# A minibinder for a lupin S-protein homolog

The target is an S-protein homolog from Lupinus luteus: MIMVGSSIHTLRFFSLSLLVVSLVTLSDGRSVNIKNYLRNDLLSILCRSEDKHLGMKVLNYERELTLPIEAKISKTSTFTCNMEWNGRIHKLDVFNSERDGKVGKDLKWSIQNDRPCLWNYSTNKYDLCKYSYS

The starting design is a minibinder of 70 residues: MADFEFDDDIENSLSEAAKEIYKEFKKFVKSPKNPREFLKFLEEARKKISSKDFKIFKRFVLFYLRVQLQ

The site is a set of target strands and their adjoining loops. Target residues L46, M56, V58 and I89 give it a nonpolar surface, while D41, E84, K57 and R63 supply charge.

The binder meets it with two main elements. A short strand and its flanking loops, from D3 to D7, form backbone hydrogen bonds with the target's M56 and V58, and D9 and I10 extend this contact into the binder's first helix. The fourth helix presents R59, F60, F63, R66 and V67, with F63 lying across the target's S44 to L46 and N82 to E84.

All structures and binding outcomes described here are computed predictions, not experimental observations.

## The fourth helix and the strand region

The predicted verdict on F4L+V67L is greatly reduced binding relative to the starting design. Originally, binder F4 rests on the target's M56, and binder V67 on its L46 and N82. With leucine at both positions, the binder cannot be placed reliably on the target. Both mutations keep a nonpolar side chain, which suggests that shape matters, but neither can be blamed individually. The starting design is kept.

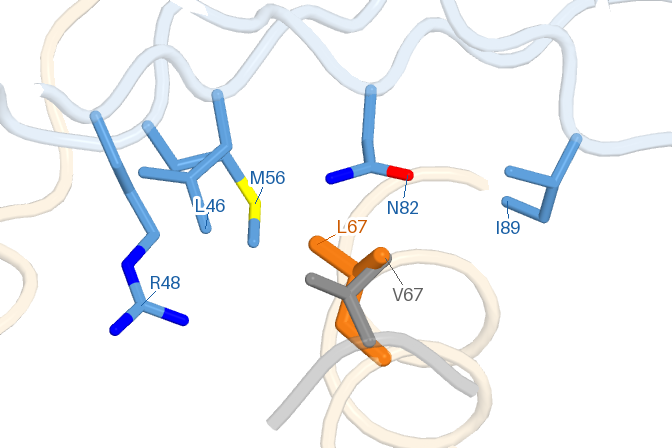
V67L near target L46, R48, M56, N82 and I89, with the old side chain in gray, the new one in orange and target residues in blue. Each close-up shows one of several predicted models, with close polar atoms joined by dashes; the text counts only contacts that most of the models share.

Modelled binding by the I10L+V67A variant falls far behind that of the starting design. Binder I10 had fitted against the target's L42, V58 and N60. Leucine moves the branch point of that side chain, while alanine trims the one facing target L46 and N82. Either could loosen the fit, but no trustworthy arrangement of the complex emerges to show how, and the pair is dropped.

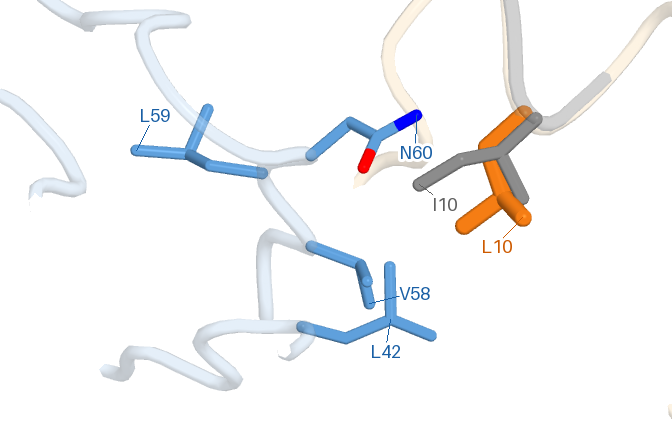
I10L, with the variant laid onto the earlier design's pose, beside target L42, V58, L59 and N60.

The binder bearing I56L is expected to hold the target better than the starting design does. In the fourth helix, I56 has no lasting contact with the target, and its replacement only grazes the target's L42. So light a touch hardly explains the gain, although leucine's greater preference for helices may contribute. I56L is carried forward.

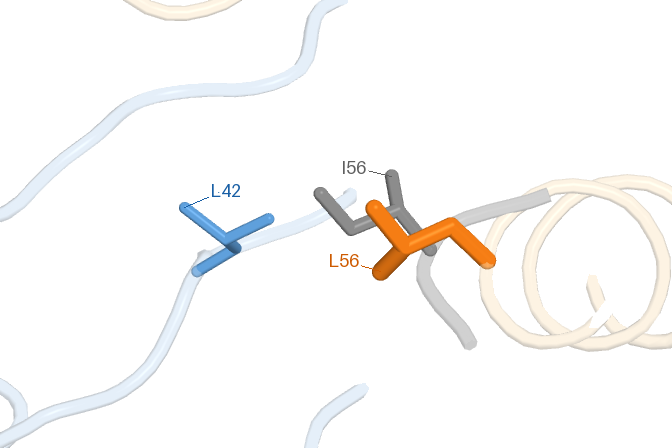
I56L beside target L42.

Against the best design so far, R59Y is predicted to make a much poorer binder. The arginine forms salt bridges with the target's D41 and E84 and a hydrogen bond to the backbone of its L42. Tyrosine gives these up and leans on target N86 and G87 instead. Along the helix, binder F63 loses target I45 and L46, and binder R66 loses its hydrogen bond to target G87. A neutral ring appears to be a poor substitute for a positive charge at this acidic patch, and R59 stays.

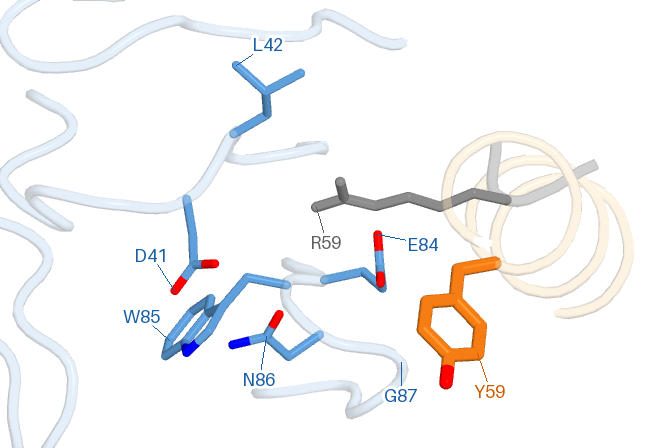
R59Y among target D41, L42, E84, W85, N86 and G87.

Under F63W+R66L, computed binding is far worse. Binder F63 has a broad footprint that includes the target's L46, M56 and I89, while R66 lies against target I89 and bonds to the backbone of G87. The variant has no dependable bound structure. Tryptophan may be too bulky for the space, and a leucine side chain cannot donate a hydrogen bond, but the two effects cannot be separated. Neither mutation is kept.

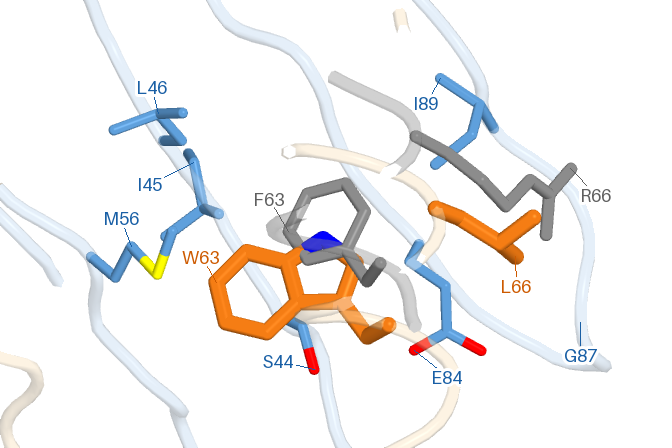
F63W+R66L with target S44, I45, L46, M56, E84, G87 and I89.

## The paired strand, its loops and the helix end

The computed verdict on D7S is improved binding. In the loop after the binder's strand, serine does what aspartate did: it hydrogen bonds to the backbone of target V58 and N60 and lies against L59 and R63. The difference appears at binder D9, which now settles against the target's N60 and R63 and recovers a salt bridge to R63 seen in the starting design. A smaller, neutral neighbor may let D9 approach more easily. D7S is carried forward.

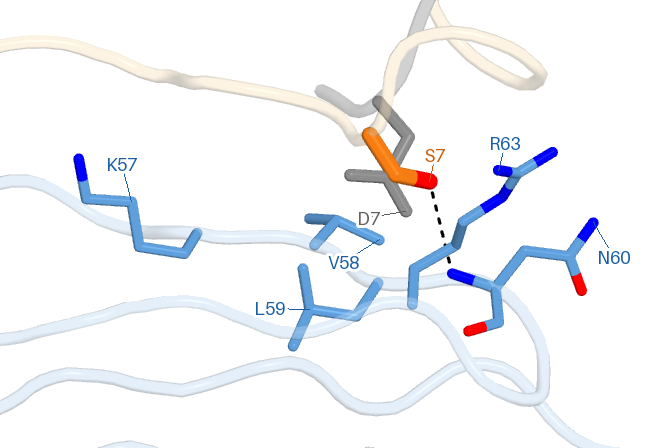
D7S beside target K57, V58, L59, N60 and R63.

Predicted binding by the F4V variant resembles that of the best design so far. Valine touches the target's M56 as phenylalanine does, and its branched side chain is well suited to a strand. An aromatic ring therefore seems unnecessary here, but with nothing gained, F4 remains.

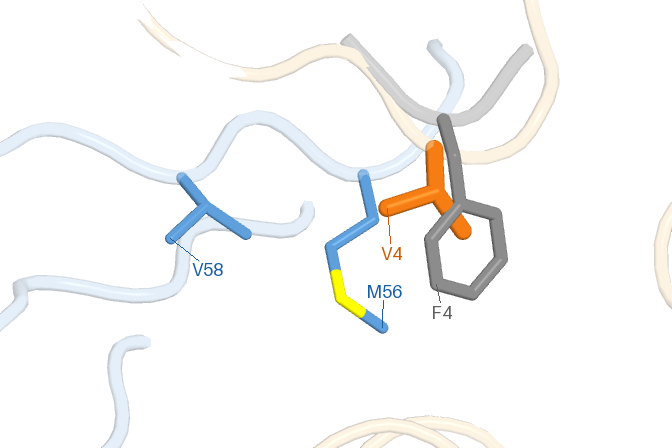
F4V beside target M56 and V58.

The binder bearing R66F is predicted to hold the target far less well than the best design so far. Phenylalanine preserves the contact with target I89 but cannot hydrogen bond to the backbone of G87, and a new contact between binder F4 and target V58 does not compensate. Nonpolar contact alone seems insufficient at this position, so the arginine is retained.

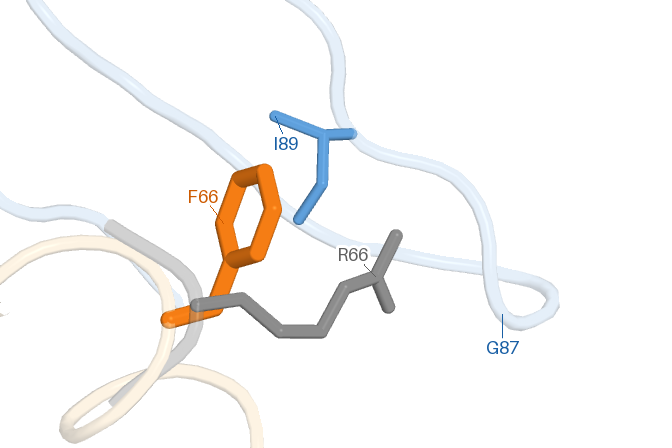
R66F beside target G87 and I89.

Against the best design so far, A2I+R46K is predicted to give a better binder. Binder A2 only brushes the target's G55, whereas isoleucine reaches the nonpolar side chain of target M56. Position 46, in the binder's third helix, makes no sustained contact with either residue in place. The added packing is a plausible source of the gain, though neither mutation is tested alone. Both are carried forward, despite some lost packing between binder D9 and target R63.

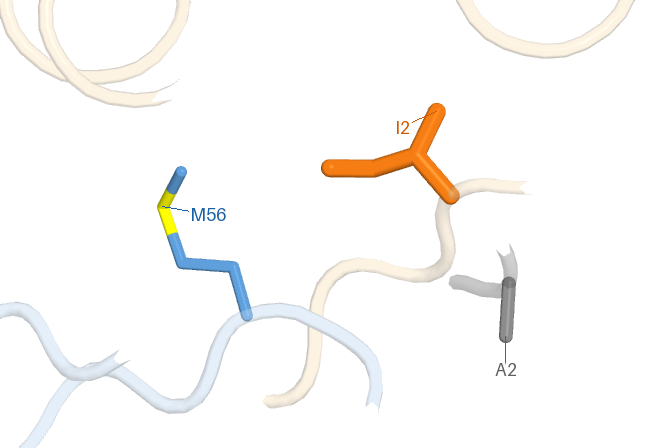
A2I beside target M56, with the old binder laid onto the new pose.

Under D3P, modelled binding is worse. Proline keeps the backbone hydrogen bond with target M56 and adds contact with G55. Elsewhere, binder D9 gains packing against target R63 and binder Y64 against target M56, while binder Q70 loses a hydrogen bond to target N82. These mixed changes offer no clear explanation, though proline's rigid ring may constrain the entry to the strand. D3 stays.

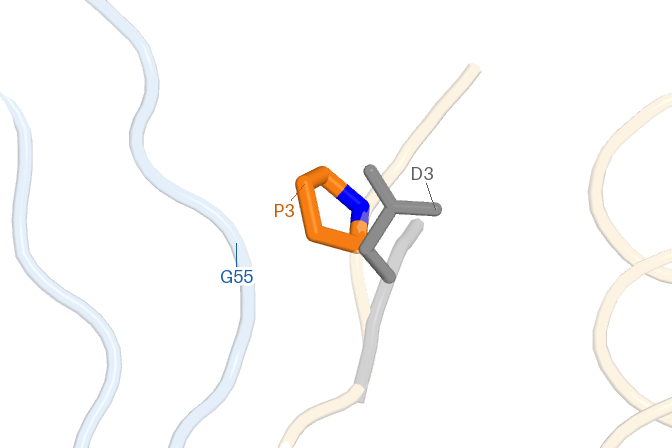
D3P beside target G55.

The predicted verdict on F28L+Q68I is improved binding. Position 28, in the binder's second helix, has no steady partner on the target before or after. Q68 has none either, but isoleucine there meets the target's L46 and H53, extending the nonpolar face of the fourth helix. Binder I2 also gains target H53 and G55, and binder F4 gains target V58.

In exchange, the binder loses the E5 salt bridge to target K57, the F60 contact with target M56 and the Q70 hydrogen bond to target N82. The packing of I68 is an attractive explanation, but F28L could act through the binder's fold. Both are carried forward.

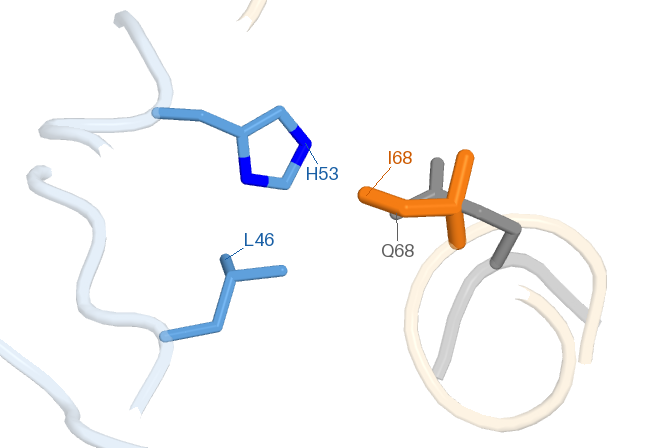
Q68I beside target L46 and H53.

## Along the target from K57 to R63

Computed binding by the S7Q+I10V variant trails that of the best design so far. Glutamine preserves the contacts of binder S7, but the shorter valine at position 10 keeps only target N60 and no longer reaches V58. Packing is also lost between binder D9 and target R63, and between binder I68 and target H53. The smaller nonpolar side chain may be responsible, although glutamine's share is unknown. The pair is dropped.

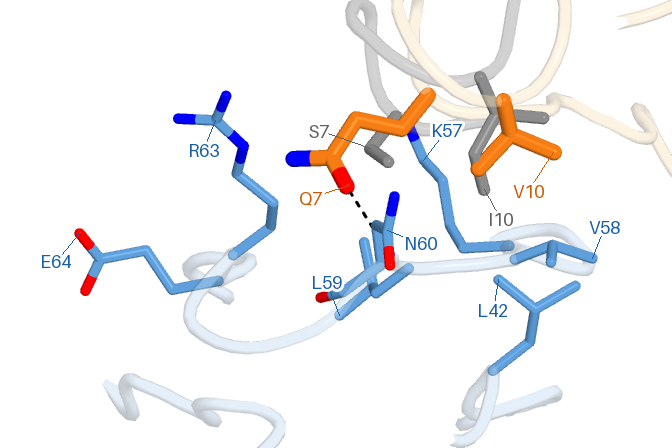
S7Q+I10V with target L42, K57, V58, L59, N60, R63 and E64.

The binder bearing D9P+R66S is expected to bind far more weakly than the best design so far. Proline still touches the target's N60 and R63, but lacks the aspartate's hydrogen bond to the former and salt bridge to the latter. Serine loses the arginine's bond to target G87 and scarcely reaches I89, and binder Y64 replaces I68 against target L46. Polar links thus disappear at separate parts of the interface, and either loss could be costly. Neither mutation is kept.

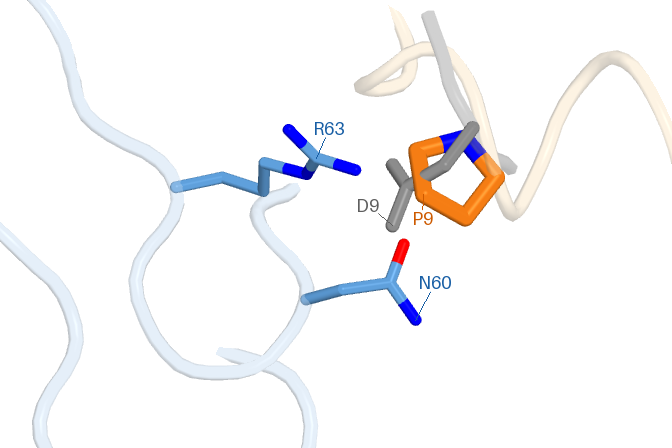
D9P beside target N60 and R63.

Against the best design so far, E5W is predicted to give a poorer binder. Both residues make backbone hydrogen bonds with the target's M56 and V58 and lie against its K57, so the contacts do not account for the decline. Glutamate may retain some attraction to that lysine even without a salt bridge. E5 remains.

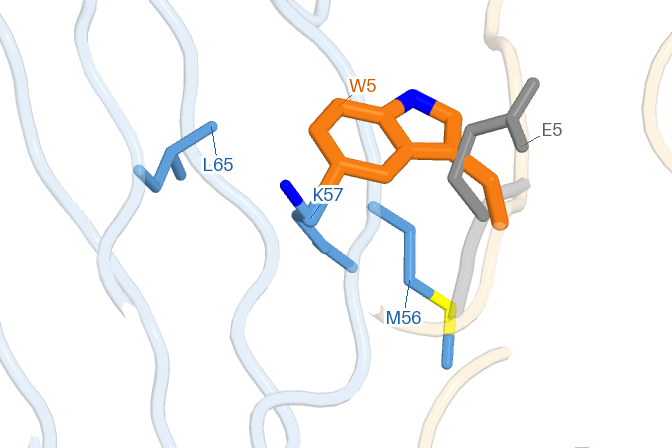
E5W beside target M56, K57 and L65.

Under D9L, predicted binding is much worse. Leucine resembles aspartate in outline and still rests on the target's N60 and R63, but forms neither the hydrogen bond nor the salt bridge. Nearby, binder S7 loses target L59 and trades its bond to the N60 backbone for another with that residue. This single mutation points to the carboxylate as the useful feature, in agreement with the earlier design containing D9P. D9 is retained.

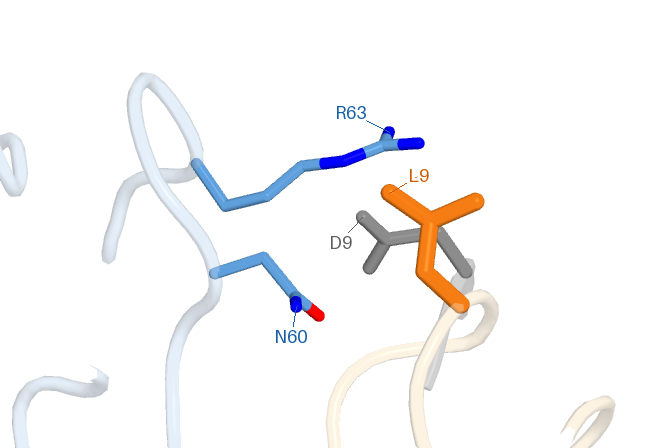
D9L beside target N60 and R63.

The modelled verdict on I10T is sharply reduced binding. Threonine hydrogen bonds to the target's N60 but gives up the isoleucine's packing against V58 and N60. Binder S7 also loses its bond to the N60 backbone and its contact with target R63. As in the design containing I10V, leaving V58 accompanies a decline, which suggests that a new polar bond cannot replace this nonpolar fit. I10 stays.

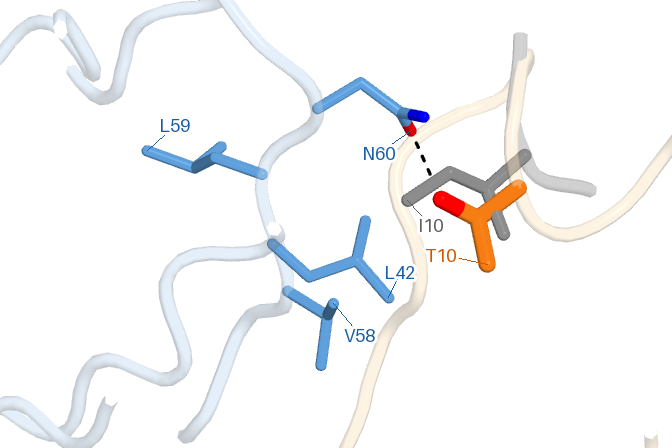
I10T beside target L42, V58, L59 and N60.

## The helical faces

Predicted binding by the Y64F variant surpasses that of the best design so far. In the fourth helix, tyrosine lies against the target's M56, and phenylalanine keeps that contact while also reaching target L46. Removing the hydroxyl probably lets the ring settle more comfortably against these nonpolar side chains. Y64F is carried forward.

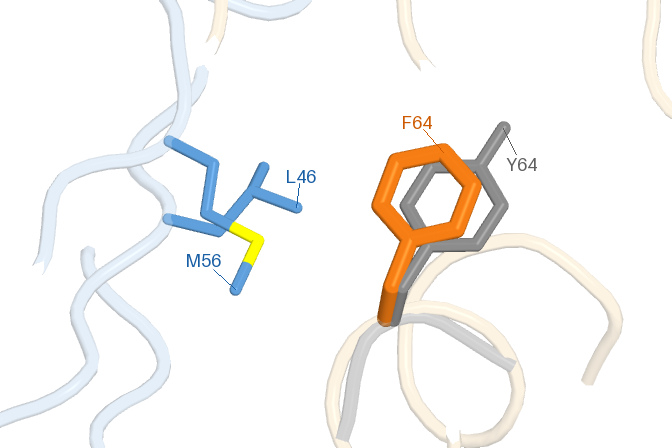
Y64F beside target L46 and M56.

The binder bearing K23E is expected to hold the target about as well as the best design so far. Neither lysine nor glutamate at this position in the second helix makes a persistent target contact, which may be why reversing the charge has so little effect. K23 is kept.

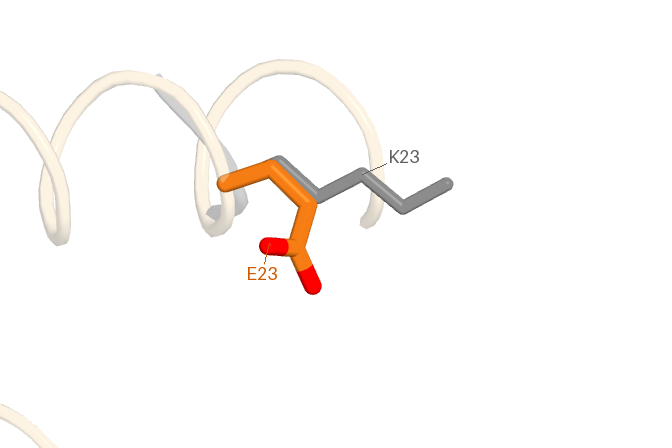
K23E, with no target residue close enough to be drawn.

## The assembled interface

The best design overall carries A2I+D7S+F28L+R46K+I56L+Y64F+Q68I. It is predicted to bind far better than the starting design, and its interface is modelled with confidence.

Its sequence is: MIDFEFSDDIENSLSEAAKEIYKEFKKLVKSPKNPREFLKFLEEAKKKISSKDFKLFKRFVLFFLRVILQ

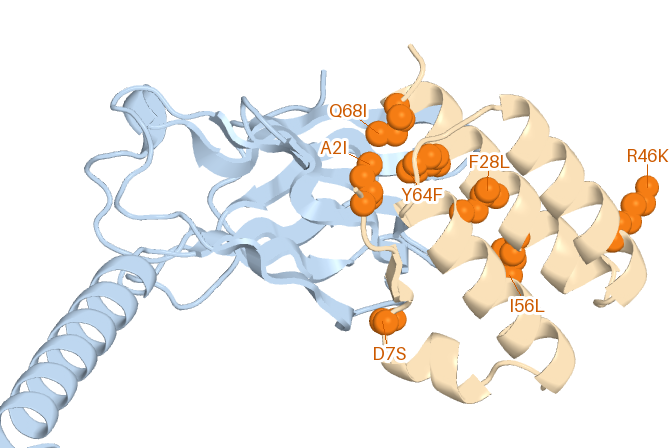
The final complex, with the target in pale blue, the binder in pale orange and side chains that differ from the start as orange spheres.

The predictions favor a binder that pairs a short strand with the backbone of target M56 and V58 and covers the neighboring nonpolar surface. Binder F63 makes a broad contact at the center, with F64, V67 and I68 gathered around target L46, I2 beside target H53 and G55, and I10 against target V58. Phenylalanine is preferred to tyrosine at position 64, whereas the evidence for positions 2, 63, 67 and 68 comes only from paired mutations.

Around this surface, the predictions favor specific polar partners: binder R59 for target D41 and E84, binder D9 for target N60 and R63, and binder R66 for the backbone of target G87. They also prefer serine to aspartate at binder position 7 and leucine to isoleucine at 56, while position 4 accepts valine as well as phenylalanine.

The changes to avoid are nonpolar or aromatic replacements for the binder's D9, R59 and R66, a smaller polar residue at 10, proline at 3 and tryptophan at 5. In these models, added nonpolar contact is most promising where it faces nonpolar target side chains and leaves those polar anchors in place.